The target was a MoaD/ThiS family protein from Lactobacillaceae.

Target sequence: MVTVQLRGIAEGRLGVNHIAYDLRLGSKVKDMIKKVVSLDEDLKHNIFNTTLNEPRKLCRVLVNGELAQFNQTLKTTDSVALVGVVTCDG

Starting nanobody, numbered sequentially along the chain: QVQLVESGGGLVQAGGSLRLSCAASGFTGSIVWHYWYRQAPGKEREWVAAINVEDGSTRYADSVKGRFTISRDNAKNTVYLQMNSLKPEDTAVYYCNVLALSSTGIARQYWGQGTQVTVSA

Predicted structure:
């Protein structure tokens, strides 16, 4: 398990500011993002348009305070924050 | 202990209706969302419908819009899925799921054991 802090539109739409993510579902940052957006179809649809080919500059995940890449591997000891989602920040 | 108990599954002819229920108990924190998911044989589990506990807003997968209705009885802490105009492709195990806060305020998903729905041609 890793705890993911939610900020911005993800926090607003889901109504929670921290969510537990099970790394057995996939240890990559992109796997965690896919799981979180599966809870809200509007977020999911926005992630699967042209921006799914590469990270948008406004879509940010921080791992231990530093901007993370989609293919970065998460560990249970990581501090993870999803701070921007493409559809809110434009 | 957290429990989610699904009921109402069964065998039904195409064009028929079923109503699924999911009773939630044992949660120490707030339930934020109720969900229904389903998994057909050989397929990935897929999202079907969601209802927000606070404001009652509902969301549906495109494949079930207009046919399925999610609803909640706040007094009984129970969510329902009314399934109308059933098709053979709706055949699956249907899972109740909630997103709920733990005692530490961290949201987690909790799963029921599932109820079988079989739609015959």
């Amino acid at each position: 398990m890793v705890t993911v802090q939610l900020r911005g539109i993800a926090e607003g739409r889901l109504g929670v500011n921290h969510i537990a993510y099970d790394l057995r579902l996939g240890s990559k940052v992109k796997d965690m993002i896919k799981k979180v957006v599966s809870l809200d179809e509007d977020l999911k649809h926005n992630i699967f348009n042209t921006t799914l080919n590469e990270p948008r500059k406004l879509c940010r995940v921080l791992v231990n305070g530093e901007l993370a890449q989609f293919n970065q591997t998460l560990k249970t000891t990581d501090s993870v924050a999803l701070v921007g989602v493409v559809t809110c920040d434009g | 202990q957290v429990q989610l108990v699904e009921s109402g599954g069964g065998l039904v002819q195409a064009g028929g209706s079923l109503r699924l229920s999911c009773a939630a108990s044992g949660f120490t924190g707030s339930i934020v969302w109720h969900y229904w998911y389903r998994q057909a044989p050989g397929k990935e589990r897929e999202w079907v419908a969601a209802i927000n506990v606070e404001d009652g807003s509902t969301r549906y997968a495109d494949s079930v819009k207009g046919r399925f209705t999610i609803s909640r009885d706040n007094a009984k802490n129970t969510v329902y899925l009314q399934m109308n105009s059933l098709k053979p492709e709706d055949t699956a195990v249907y899972y109740c799921n909630v997103l709920a806060l733990s005692s530490t305020g961290i949201a987690r998903q909790y799963w029921g054991q599932g109820t079988q729905v079989t739609v015959s041609a």

All structures and outcomes described here were computed from models of the interface, not measured.

The first variant, I106Y in CDR3, ranked far below the starting design. The binder's I106 had lain against target strand residues T3, H18, I19 and A20, and with tyrosine there the complex could not be modelled reliably. A long aromatic side chain may have been too bulky for this patch. The start remained the working design.

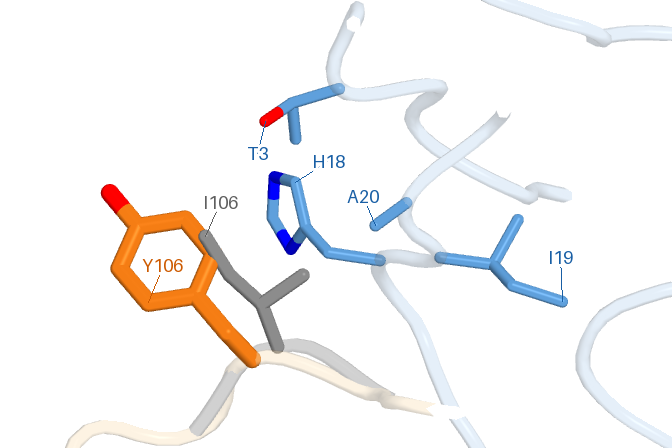
I106Y laid onto the earlier pose by target T3, H18, I19 and A20, with the old side chain gray, the new one orange and target residues blue. Here and below, any dashes link polar atoms that lie close in one sampled model; the text goes by what most predictions agree on, which may be fewer bonds.

V32H+R59E+R108Y gave weaker predicted binding and was dropped. In CDR2, R59 had formed a salt bridge with target D40 while sitting near the positive R13. E59 reversed that arrangement, pairing with R13 but approaching the acidic D40 and D42. H32 in CDR1 still touched target V16, and Y108 in CDR3 still touched target A20, but the binder's Q109 lost its hydrogen bond to target K35. No single substitution could be blamed.

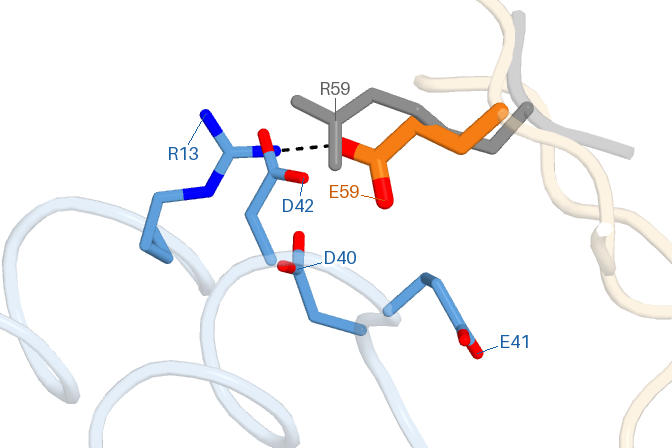
R59E beside target R13, D40, E41 and D42.

With T58P+S102T+T104S, the modelled interface was essentially unchanged, and the working design stayed as it was. Position 58 in CDR2 and positions 102 and 104 in CDR3 made no lasting contact with the target before or after, which probably explained their tolerance.

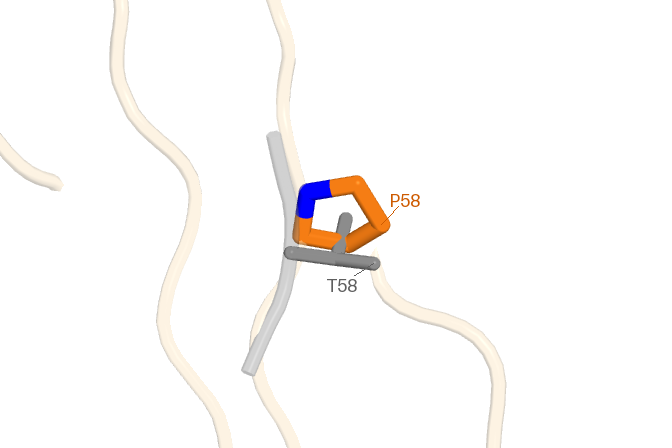
T58P, with no target residue near enough to draw.

L101Y in CDR3 was expected to reduce affinity sharply and was set aside. Leucine had made a hydrophobic contact with target V16, and the variant had no dependable pose. The larger, more polar tyrosine may not have fitted against this target loop.

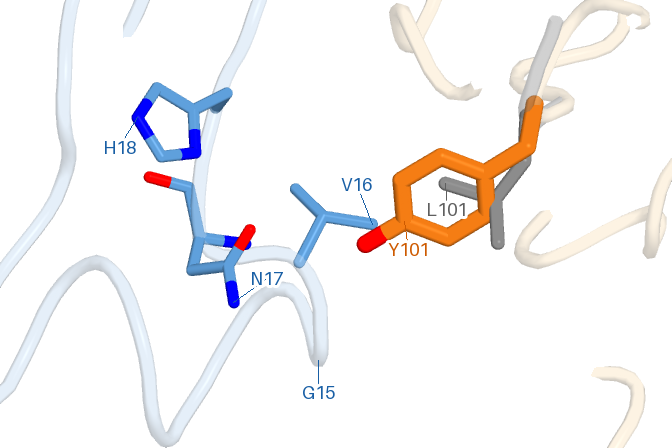
L101Y overlaid on the earlier pose near target G15, V16, N17 and H18.

V32H+R59E ranked far lower than the working design and was discarded. V32 had touched target V16 and R59 had paired with target D40, but their replacements could not be placed with confidence. The same pair had done less harm alongside R108Y, suggesting that Y108 helped in that background.

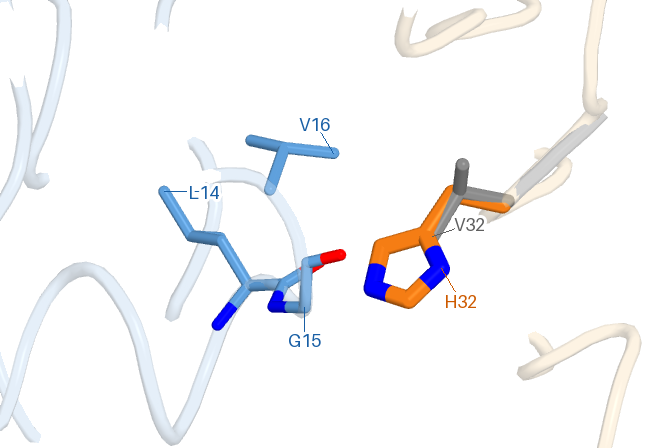
V32H laid onto the earlier pose beside target L14, G15 and V16.

Y35H in CDR1 made the modelled interface deteriorate severely, so Y35 stayed. Tyrosine had both rested on target helix residue L39 and hydrogen-bonded to its backbone. No reliable pose emerged with histidine, which was perhaps too short to do both jobs.

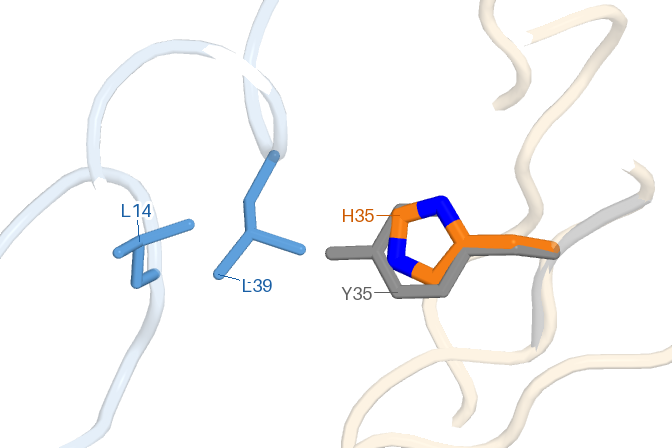
Y35H overlaid on the earlier pose with target L14 and L39.

For R59H, predicted binding was much weaker, and the substitution was rejected. Arginine had bridged to target D40, whereas the variant's placement was uncertain. A mostly neutral histidine would plausibly pair well with neither D40 nor the target's neighbouring R13.

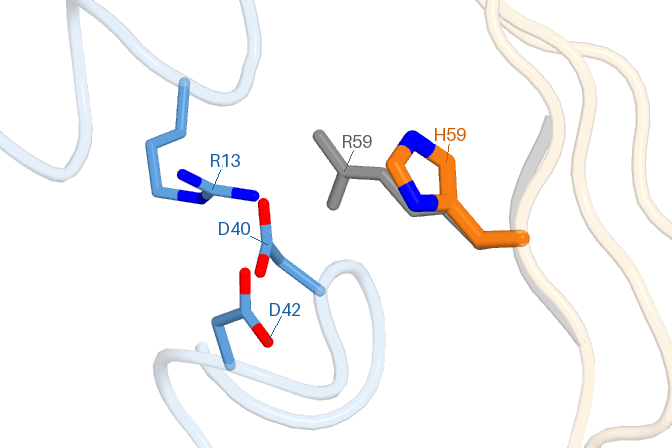
R59H placed on the earlier pose among target R13, D40 and D42.

R59E+S102D+R108Y ranked higher and became the working design. E59 gave up the salt bridge to target D40 but replaced a like-charge approach to R13 with a salt bridge, although it lay near target D42. Y108 kept the contact with target A20 and also reached M1, while D102 made no steady contact. Charge pairing and broader aromatic packing may both have helped, but their shares were unresolved, and R59E and R108Y had also appeared together in a lower-ranked variant.

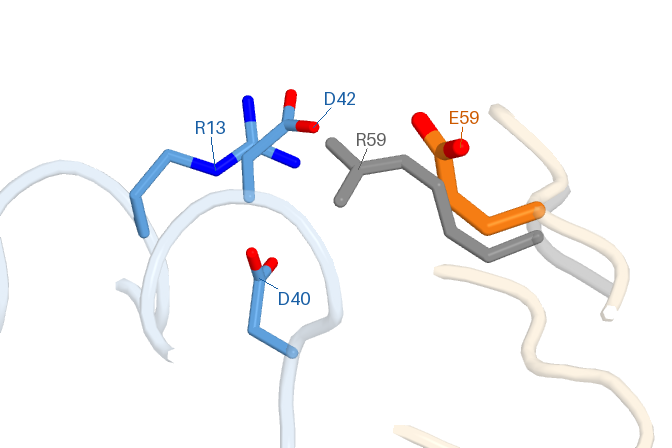
R59E with target R13, D40 and D42.

E54K+E59R ranked about level with the new working design and was not adopted. Position 54 in CDR2 had no steady target partner with either side chain. Restoring R59 exchanged the salt bridge to target R13 for a like-charge approach. The contacts did not explain why this cost so little, and the result cautioned against crediting E59 alone for the preceding gain.

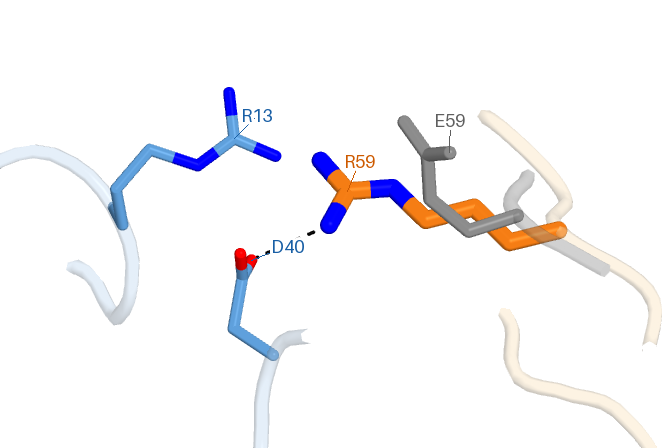
E59R near target R13 and D40.

Y35E was expected to reduce affinity greatly and was not kept. The tyrosine's packing and backbone hydrogen bond at target L39 gave way to an unreliable model. As both histidine and glutamate had fared badly, the site seemed to need tyrosine's ring and reach, beyond simply a polar group.

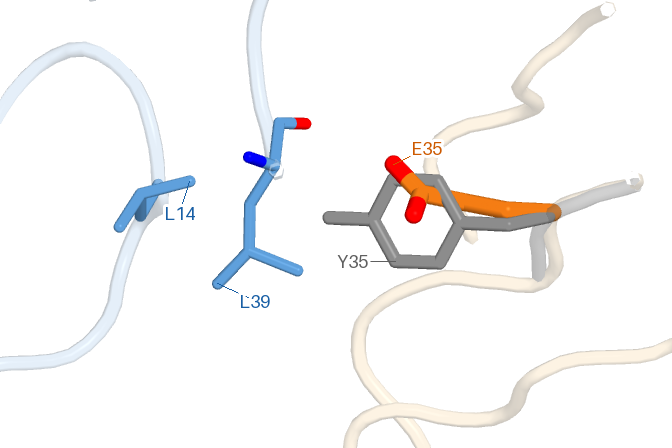
Y35E laid onto the earlier pose next to target L14 and L39.

With I106M+A107G, the modelled interface deteriorated badly, and both original residues were retained. I106 had covered target T3, H18, I19 and A20, while A107 had touched target V16 and I19 and made backbone-to-backbone hydrogen bonds with H18 and A20. The variant had no trustworthy pose. Flexible methionine may have packed less well, or glycine may have loosened the strand-like pairing.

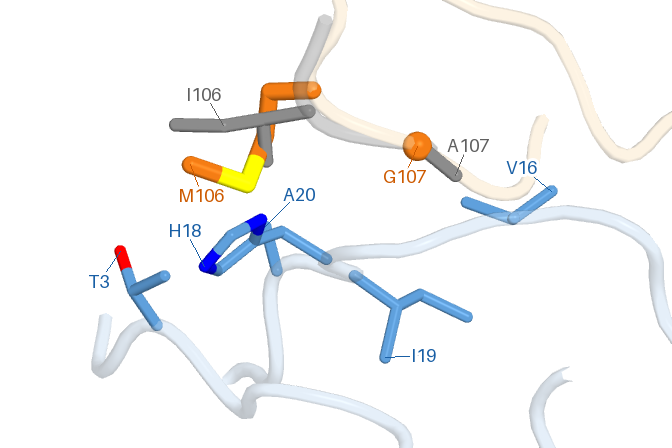
I106M+A107G with target T3, V16, H18, I19 and A20.

V32P+Y108F ranked far lower, leaving the working design unchanged. The replaced residues had contacted target V16 and target M1 and A20, respectively, and the new complex was too uncertain to read. Proline may have distorted CDR1, though an effect of losing the tyrosine hydroxyl could not be excluded.

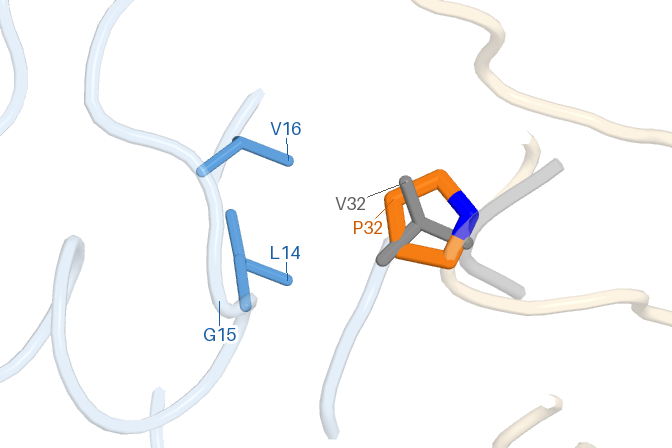
V32P overlaid on the earlier pose by target L14, G15 and V16.

V32Y+G105L produced much weaker predicted binding and was dropped. V32 had rested on target V16, and G105 in CDR3 had only grazed target N17 and H18. No convincing pose was found. Either larger side chain could have crowded the target, or CDR3 may have needed glycine's backbone freedom.

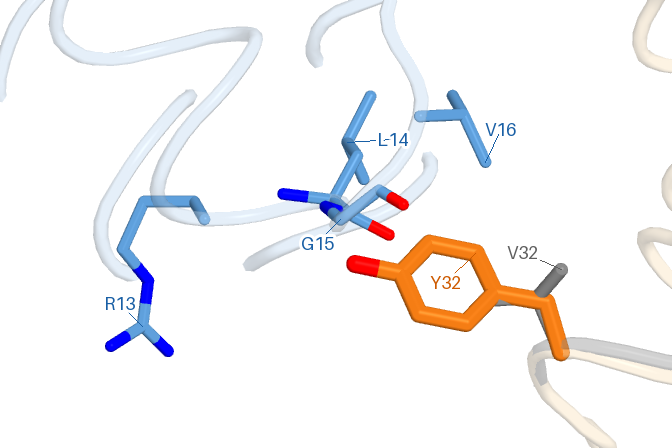
V32Y placed on the earlier pose near target R13, L14, G15 and V16.

S57E in CDR2 was expected to enhance affinity and was carried forward. Serine had had no steady partner, whereas the longer, negative glutamate formed a salt bridge with target R13. The binder's E59 also gained a hydrogen bond to the backbone of target E41. This substitution stood alone, so the gain was its own, probably through better charge pairing around R13.

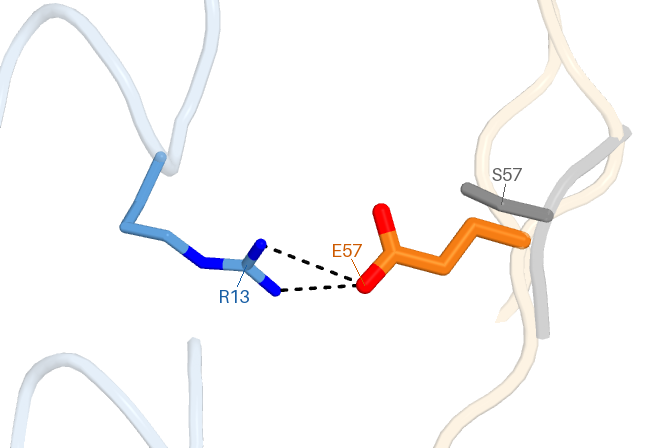
S57E and target R13.

V32H+N52R improved the modelled interface, and both substitutions entered the working design. H32 kept the contact with target V16 and added a hydrogen bond to the backbone of G15. In CDR2, where N52 had made no steady contact, R52 hydrogen-bonded to the backbone of target R13 despite their like charges. The binder's W33 gained packing against target L14 and D40, and E59 against D40, while L99 lost contact with target V16. V32H had earlier appeared in two lower-ranked variants, so its value may have depended on R52 or other intervening changes.

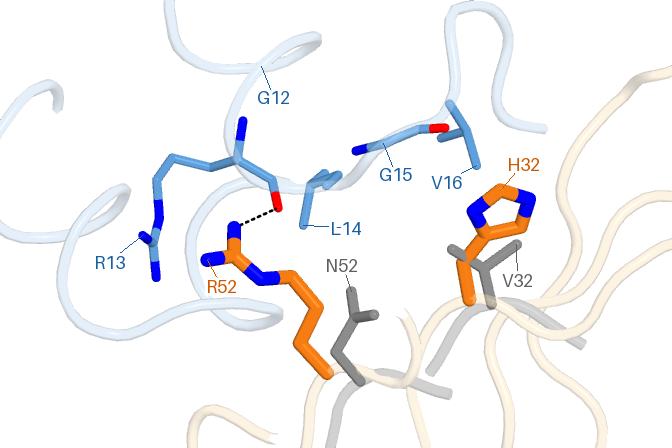
V32H+N52R along target G12, R13, L14, G15 and V16.

Y108E ranked far below this working design and was rejected. Tyrosine had lain against target A20, and the glutamate variant could not be placed reliably. Arginine and tyrosine had both packed there, so a shorter, negative side chain was probably a poor match for this small nonpolar spot.

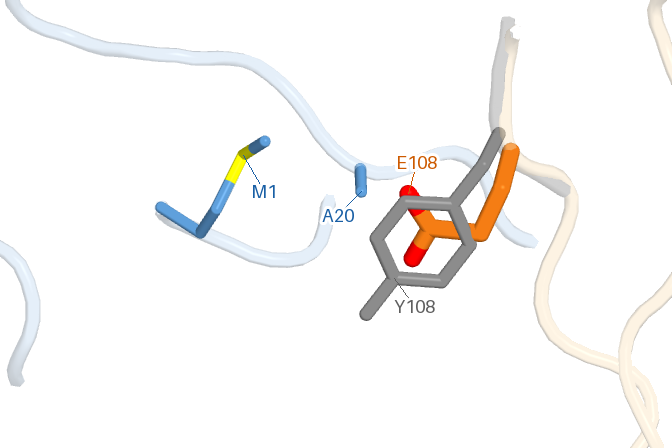
Y108E laid onto the earlier pose beside target M1 and A20.

Predicted binding for W33M+E59R+I106L was far weaker, and the variant was not kept. In CDR1, W33 had hydrogen-bonded to the backbone of target L14 and packed against L14 and D40, whereas M33 held no steady contact. R59 lost the glutamate's salt bridge to target R13 and its contacts with D40 and E41, leaving a like charge near R13. L106 touched the same target residues as I106. The binder's R52 also lost its bond to R13, and the H32 hydrogen bond shifted from target G15 to L14. The contacts pointed to positions 33 and 59 more than 106, without separating them.

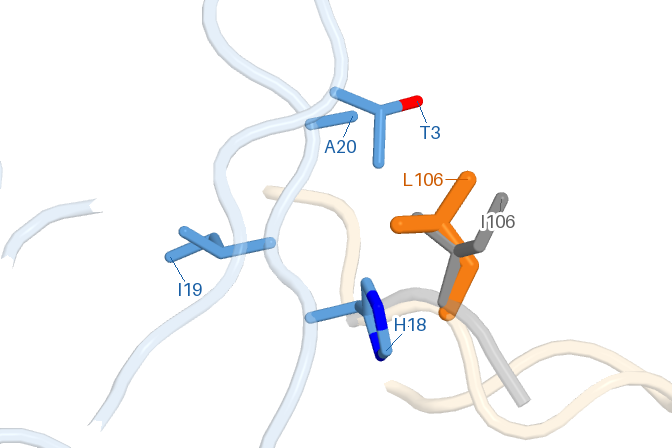
I106L against target T3, H18, I19 and A20.

The best design overall carried V32H+N52R+S57E+R59E+S102D+R108Y. It ranked far higher than the start, and its interface was predicted with confidence.

Final sequence: QVQLVESGGGLVQAGGSLRLSCAASGFTGSIHWHYWYRQAPGKEREWVAAIRVEDGETEYADSVKGRFTISRDNAKNTVYLQMNSLKPEDTAVYYCNVLALDSTGIAYQYWGQGTQVTVSA

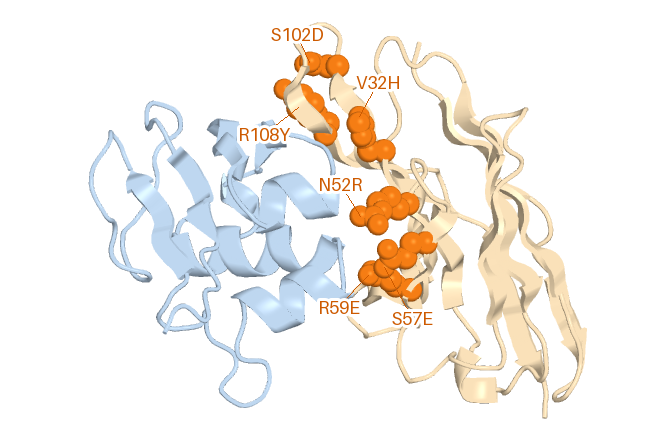
The whole final complex, with the target pale blue, the binder pale orange and side chains that differ from the start as orange spheres.

Against this target, the predictions favored a CDR3 with aliphatic side chains on the target's strands and adjoining loop: L101 on V16, I106 over T3 and H18 to A20, and a small A107 pairing backbone to backbone. An aromatic Y108 covered target A20. The binder's L99, on target I19 and L39, and Q109, bonded to target K35, completed this face but were never varied. In CDR1, the models favored large aromatics able to bond to the target backbone, with Y35 at L39 and, on less direct evidence, W33 at L14.

Around target R13, they favored acidic side chains, most clearly E57 and less certainly E59, together with H32 and R52 as a pair bonding to the backbone of target G15 and R13. They disfavored tyrosine at binder positions 101 and 106, histidine or glutamate at 35, histidine at 59 and glutamate at 108. Proline or tyrosine at 32, methionine at 33, leucine at 105 and glycine at 107 also looked risky, though each was seen only in combination.